The target was Filamentation induced by cAMP protein Fic-like C-terminal domain-containing protein, from Eubacteriales.

Target sequence: MLSQIDKSLDDISIQVSESDAYISEAIKKLLEVMEYDIPYTSKILMEKLGLKSKEGFRRNYLRPAIDMNLICMTIPDKPNSRNQRYVKV

Starting antibody Fv, numbered sequentially along its heavy (H:) and light (L:) chains: VH: EVQLVESGGGLVQPGGSLRLSCAASGFTFRFSIIHWVRQAPGKGLEWVASIRIIRGRTSYADSVKGRFTISADTSKNTAYLQMNSLRAEDTAVYYCARITNPLSRKGGEPDYDDYWGQGTLVTVSS VL: DIQMTQSPSSLSASVGDRVTITCRASQSSSIYYAWYQQKPGKAPKLLIYSTAALESGVPSRFSGSRSGTDFTLTISSLQPEDFATYYCQQLHLPYPVMTFGQGTKVEIK

Predicted structure:
Amino acid sequence: MLSQIDKSLDDISIQVSESDAYISEAIKKLLEVMEYDIPYTSKILMEKLGLKSKEGFRRNYLRPAIDMNLICMTIPDKPNSRNQRYVKV
Amino acid sequence: EVQLVESGGGLVQPGGSLRLSCAASGFTFRFSIIHWVRQAPGKGLEWVASIRIIRGRTSYADSVKGRFTISADTSKNTAYLQMNSLRAEDTAVYYCARITNPLSRKGGEPDYDDYWGQGTLVTVSS
Amino acid sequence: DIQMTQSPSSLSASVGDRVTITCRASQSSSIYYAWYQQKPGKAPKLLIYSTAALESGVPSRFSGSRSGTDFTLTISSLQPEDFATYYCQQLHLPYPVMTFGQGTKVEIK
């Protein structure tokens, strides 16, 4: 029991020691529903994640993943384009 | 605080090999994209190679494909440029650079800004 | 490779002049455009990113614009410290791939 708990905490500590910015569980879930190099709409990603709030999705999932170079926009010069897609890179 | 330090430049004969290093500190190396850019004496900037560290995805300019290899070692926070089959036209100052996603830019914040090293000179001459 | 064609290769200008430098770039998804200034013996310095956004600390006399595949750097009133070489740059982030223009040397007349 205690050794399994200690191992879990060590795994968390290892994650923390590599970055000033942590990979949240939200970002990990977002990456899990995306295949590399396949473009996705916000709507499709929210459906795959079971999310209702556009604001929450952008703040907690999408924006942090973009900032960490894990996801890119397909139309970066028009961030608010209705044709915008997101790609796992 | 933030540093990119190139090393490994020098004089080498045509057909020879050289490995450049780019030692990084003060930003999150694992989530960075690192670039090598060169400048021949009196000439313009030429992109050479890039690596997206987390995935290890690499890209090369046509002028160096098959001869140069970019790599990274996250345990040492260091990127490398292995240069083989060197030619006189490879003579240049080689810069490494960390370039942030422009949409994420926050000037002055280490993980949200651009940094360039001072460069290391490679001379390919008989 | 993605290509950028920059012009002119050099120009002569006086302090106070309006200076315009142009690049033509290929278009594809996930492309960012920037302008750099470089002085002899120094690494390049970012001036403009995302086509028209000024980097922190860059004077407002510098501006960037786009018309189709043509990108323009303008210096509205040239100052003594602006005599340098300027490069346009594009970055295709997903691979990634980067390309510089050939450079424009701005010299005192």

All structures and effects on binding were computed, not measured.

## Trial 1

The mutation was L to M at position H:103 in CDR-H3, where leucine touched target M73 and hydrogen-bonded through its backbone to R63. Predicted affinity class: unaltered. Methionine, also hydrophobic, kept both contacts and reached target P79, but was not adopted.

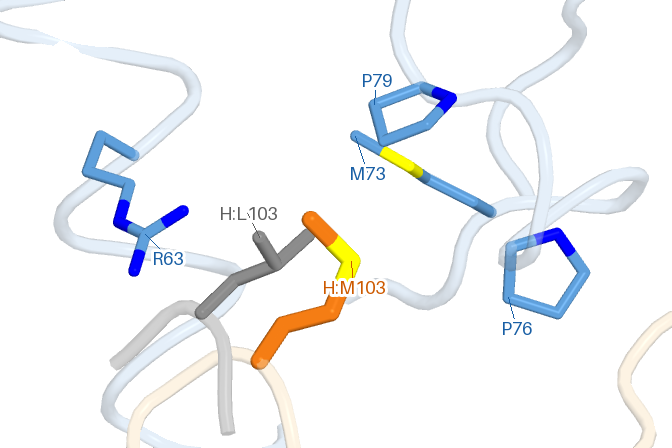
L to M at H:103 (old side chain gray, new orange), with target R63, M73, P76 and P79 in blue. These views use one predicted model apiece and draw its polar contacts as dashes; some don't hold up in repeat predictions, and the text doesn't count them.

## Trial 2

R to P at position H:57 accompanied N to T at H:101. The arginine formed a salt bridge with target D37; the asparagine grazed I66 and N69. The pair appeared to impair predicted binding severely. No reliable pose emerged, but proline removed a charge and may have distorted CDR-H2.

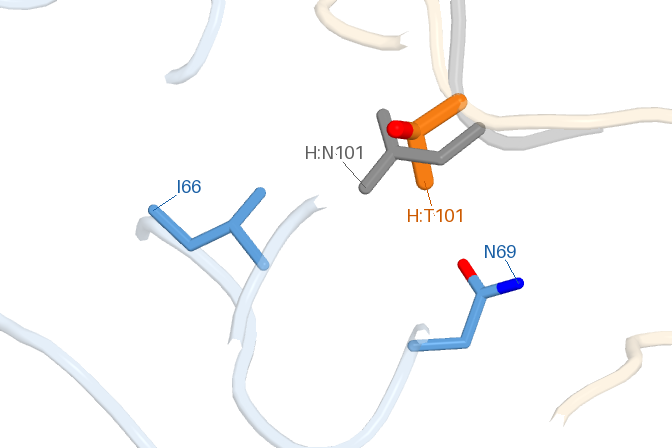
N to T at H:101, with target I66 and N69.

## Trial 3

R to K at position H:55 joined S to T at H:104. The arginine lay against target Y36 and paired with D37; the serine hydrogen-bonded to D67. Basically, these mutations pushed predicted binding sharply downward. The pose was uncertain. Charge and hydroxyl both survived, so shape probably mattered at one or both sites.

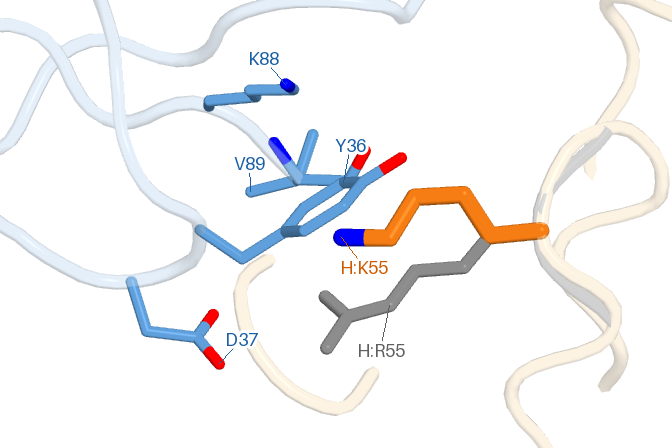
R to K at H:55, overlaid on the earlier pose, with target Y36, D37, K88 and V89.

## Trial 4

R to H at position H:57 and L to T at H:103 replaced the partners of target D37 and of R63 and M73, respectively. Against the current lead, predicted binding was weaker. No dependable pose was available, though mostly neutral histidine would be a poor salt-bridge partner.

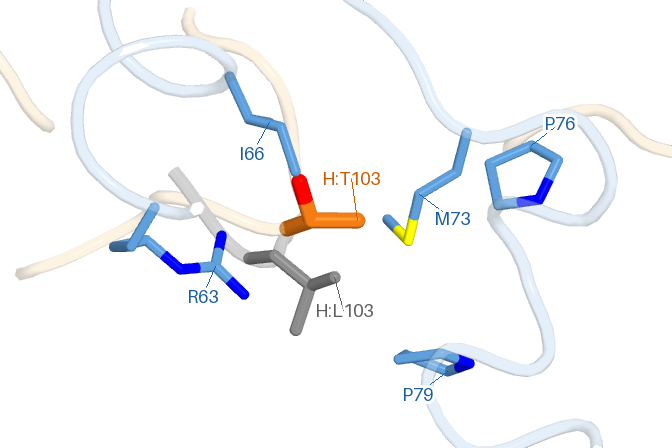
L to T at H:103, with target R63, I66, M73, P76 and P79.

## Trial 5

R to Y at position H:52 came with R to M at H:55. H:R52 bonded to the target's N69 backbone and touched V89, while H:R55 met Y36 and D37. Predicted affinity class: heavily compromised. The antibody could not be placed confidently; losing both arginines' polar contacts was a plausible cause.

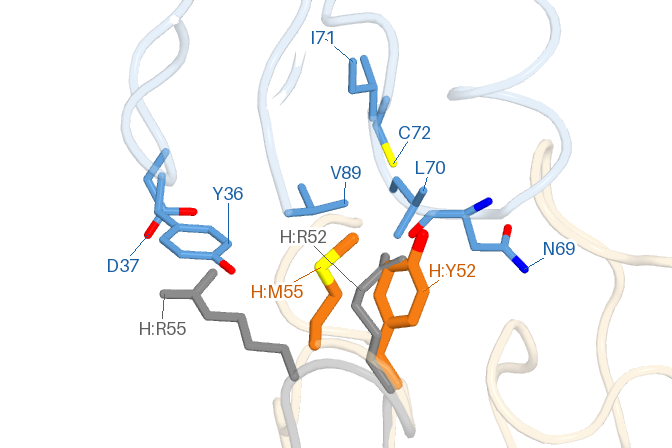
R to Y at H:52 and R to M at H:55, overlaid on the earlier pose, with target Y36, D37, N69 and V89.

## Trial 6

Y to T at position L:32 replaced a CDR-L1 ring resting on target P76. It appeared to improve predicted binding greatly, and the variant became the current lead.

Threonine kept the P76 contact and hydrogen-bonded to target D77. The pose shifted: the L:Y33 backbone also bonded to D77, H:R55 reached V89 and H:L103 reached I66, while the salt bridges from H:R55 to D37 and L:R66 to D77 were lost. A smaller, polar side chain probably let the loop settle around the aspartate.

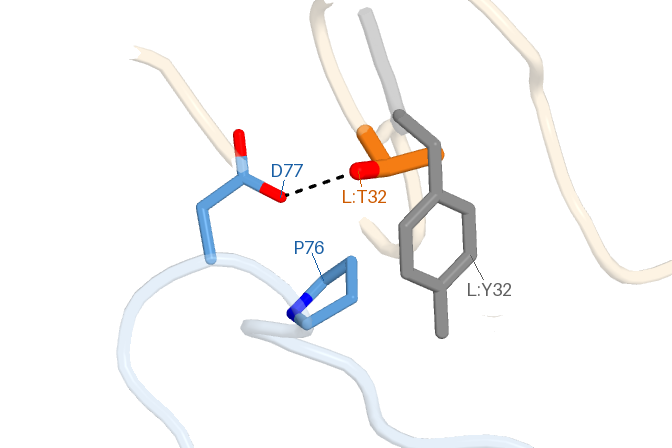
Y to T at L:32, with target P76 and D77.

## Trial 7

L to Q at position H:103 was paired with S to V at L:29. The leucine now contacted target R63, I66, M73 and P79; the serine only brushed T74. Basically, the pair pushed predicted binding upward, and both mutations entered the current lead.

Glutamine gave up R63 and I66, retained M73 and P79, and hydrogen-bonded to the P76 backbone. Valine remained peripheral. The new bond was the likelier explanation, although neither mutation was tested alone.

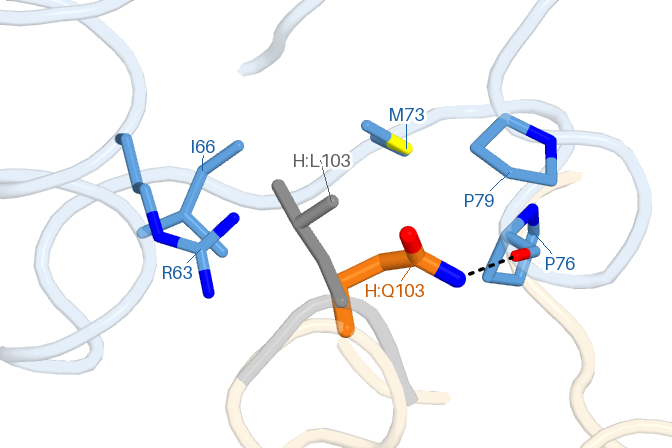
L to Q at H:103, with target R63, I66, M73, P76 and P79.

## Trial 8

T to D at position H:100 accompanied Q to M at H:103. The threonine had no stable contact; the glutamine engaged target M73, P76 and P79. Versus the current lead, modelled binding was weaker. Aspartate bonded to N69 and methionine restored leucine's contacts, but the P76 bond and H:S104's packing against D67 disappeared, perhaps outweighing those gains.

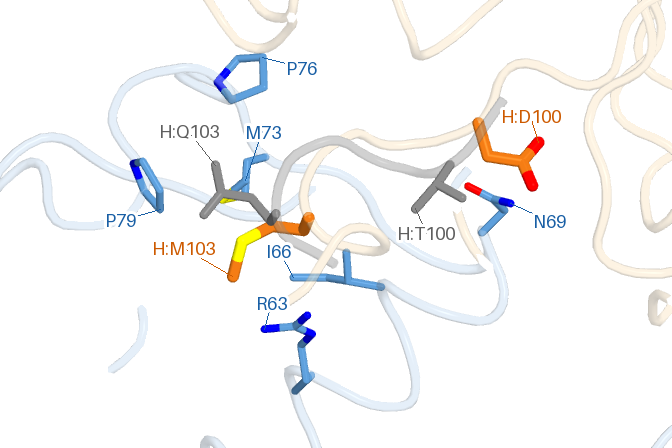
T to D at H:100 and Q to M at H:103, with target R63, N69, M73 and P76.

## Trial 9

P to L at position H:110 joined L to P at L:93. The original proline lacked a steady partner, while the CDR-L3 leucine covered target C72 and P76. Predicted affinity class: severely compromised. In a shifted pose, H:L110 touched D67 but L:P93 disengaged. Hydrogen bonds from H:Q103, H:S104 and L:S30 were lost, suggesting that the proline changes had disturbed loop placement.

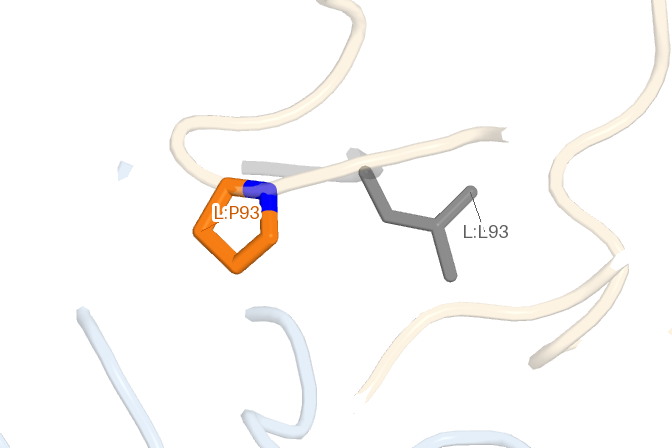
L to P at L:93, with the earlier binder overlaid on the new pose.

## Trial 10

F to V at position H:31 came with R to E at H:105. The CDR-H1 phenylalanine touched target I23 and M68 and bonded through its backbone to N69; the arginine had no lasting contact. The pair appeared to impair predicted binding greatly. The antibody docked differently, with valine against target V87 and glutamate unengaged, leaving the cause unresolved.

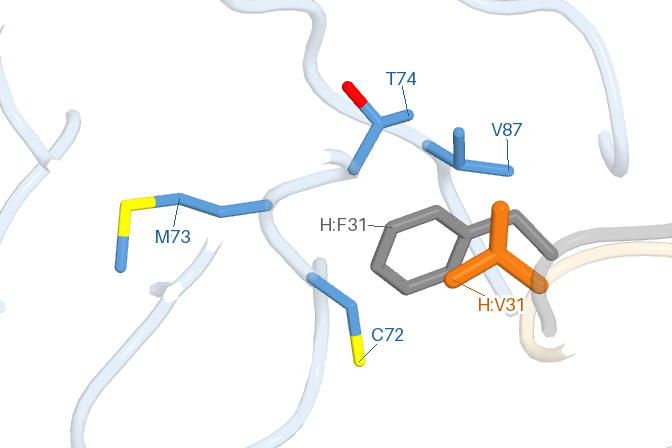
F to V at H:31, the earlier binder overlaid on the new pose, with target C72, M73, T74 and V87.

## Trial 11

I to Y at position L:31 accompanied S to K at L:50. The isoleucine skimmed target P76 and D77; the serine sat against D77. Basically, these mutations pushed computed binding downward. Tyrosine stayed marginal, lysine touched D77 without a salt bridge, and L:S30 lost its bond to the M73 backbone. Added bulk may have crowded this patch.

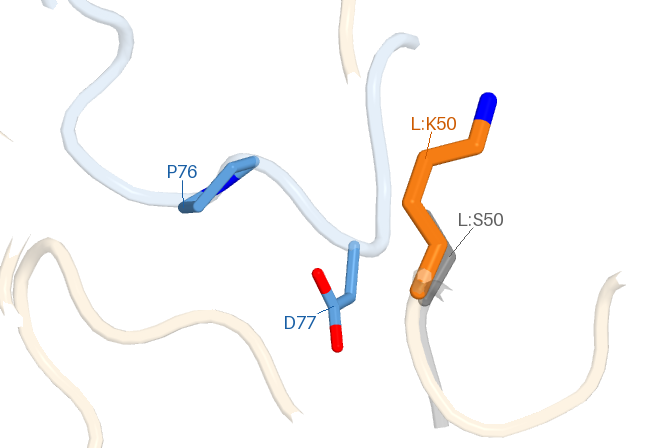
S to K at L:50, with target P76 and D77.

## Trial 12

R to S at position H:30 joined R to E at H:105. The first arginine grazed target Q15; the second had no steady partner. Relative to the current lead, predicted binding was weaker. Glutamate formed a salt bridge with R63, H:N101 bonded to N69, and H:Q103 reached I66 and C72. However, the P76 bond and H:S104's packing on D67 were lost, possibly the greater cost.

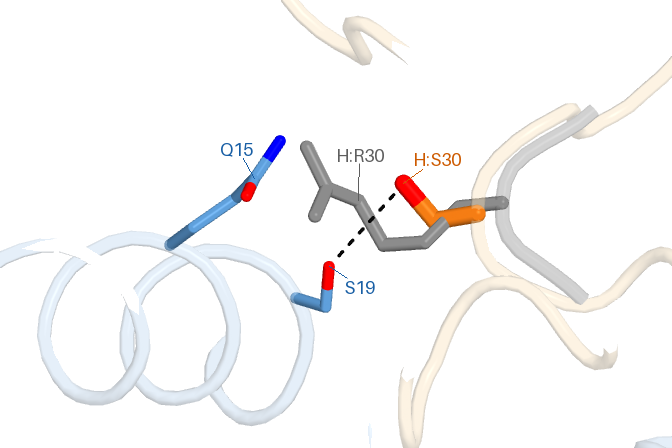
R to S at H:30, with target Q15 and S19.

## Trial 13

F to V at position H:31 was tried alone, removing the ring beside target I23 and M68. Predicted affinity class: essentially unaltered, so the current lead stayed. Valine lost I23 but kept M68 and the backbone bond to N69. The ring seemed dispensable, implicating H:E105, alone or in combination, in trial 10.

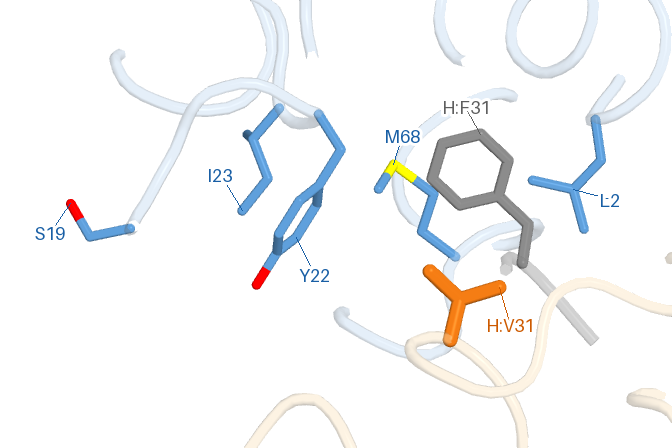
F to V at H:31, with target Y22, I23 and M68.

## Trial 14

P to L at position H:110, where proline made no persistent contact, was also tried alone. It appeared to impair predicted binding. The pose shifted, leucine met target D67 and M68, and H:N101 bonded to I66 and N69, yet the P76 bond and H:S104's packing vanished again. Proline probably supported CDR-H3's shape, and trial 9's larger drop suggested a further cost from L:P93.

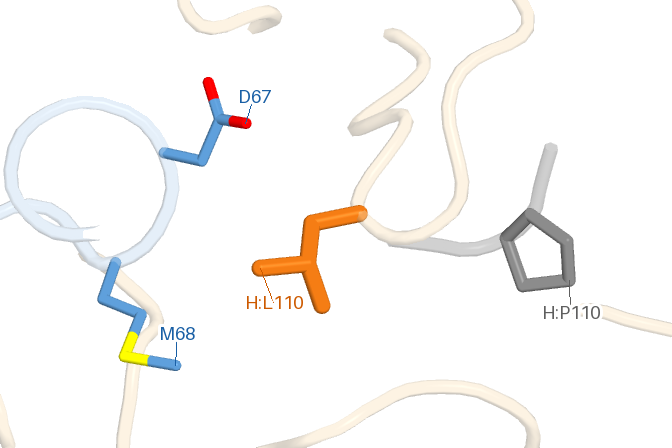
P to L at H:110, the earlier binder overlaid on the new pose, with target D67 and M68.

## Trial 15

R to E at position H:105 and K to D at H:106 reversed two charges lacking stable target contacts. Basically, the pair pushed predicted binding steeply downward. Aspartate formed a salt bridge with target R63 and glutamate brushed P79, but the pose moved. The P76 bond was lost, as was packing on D67 by H:S104 and H:Y112. The acidic pair may have drawn CDR-H3 out of position.

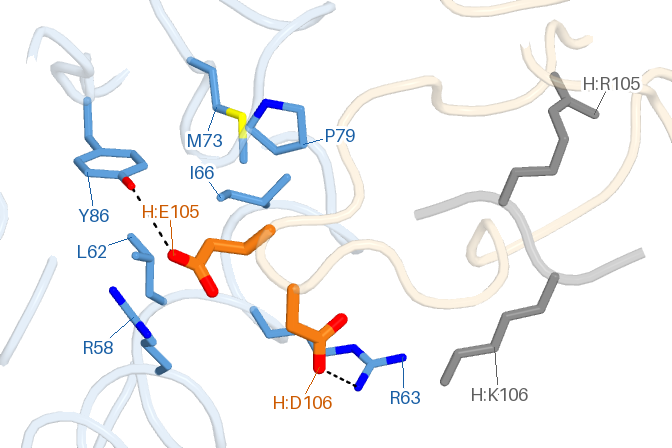
R to E at H:105 and K to D at H:106, the earlier binder overlaid on the new pose, with target R58, R63 and P79.

## Final design

The best design carried Y to T at L:32, L to Q at H:103 and S to V at L:29. Its interface was confidently modelled, and its predicted binding far exceeded the starting antibody's.

Final sequence: VH: EVQLVESGGGLVQPGGSLRLSCAASGFTFRFSIIHWVRQAPGKGLEWVASIRIIRGRTSYADSVKGRFTISADTSKNTAYLQMNSLRAEDTAVYYCARITNPQSRKGGEPDYDDYWGQGTLVTVSS VL: DIQMTQSPSSLSASVGDRVTITCRASQSVSITYAWYQQKPGKAPKLLIYSTAALESGVPSRFSGSRSGTDFTLTISSLQPEDFATYYCQQLHLPYPVMTFGQGTKVEIK

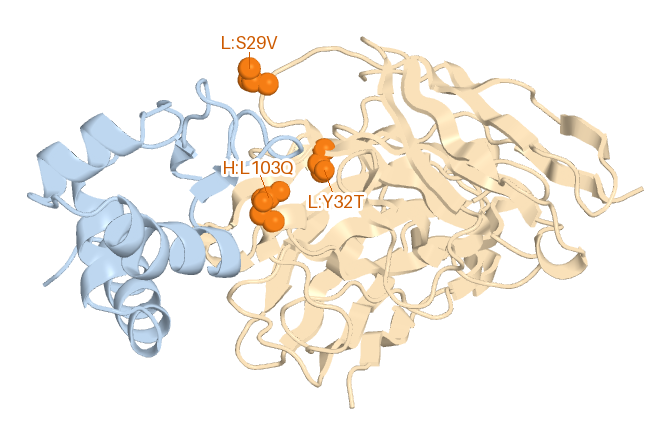
The final complex, with the target pale blue, the binder pale orange and mutated side chains as orange spheres.

The predictions favored small polar residues around target D77, most clearly L:T32, alongside L:S50 and L:T51. Nearby, they favored an amide at H:103 bonding to the P76 backbone, leucine at L:93 over C72 and P76, and serine at H:104 facing D67. Arginine appeared preferred at H:52 for the N69 backbone, and at H:55 and H:57, both paired with D37 in the final model, although these sites were changed only in double mutants. H:31 accepted either hydrophobic residue tested against M68.

The predictions disfavored replacing H:P110, as well as combinations that added bulk at L:31 and L:50 or acids to CDR-H3. New contacts elsewhere never compensated in variants that lost the bond from H:Q103 to target P76.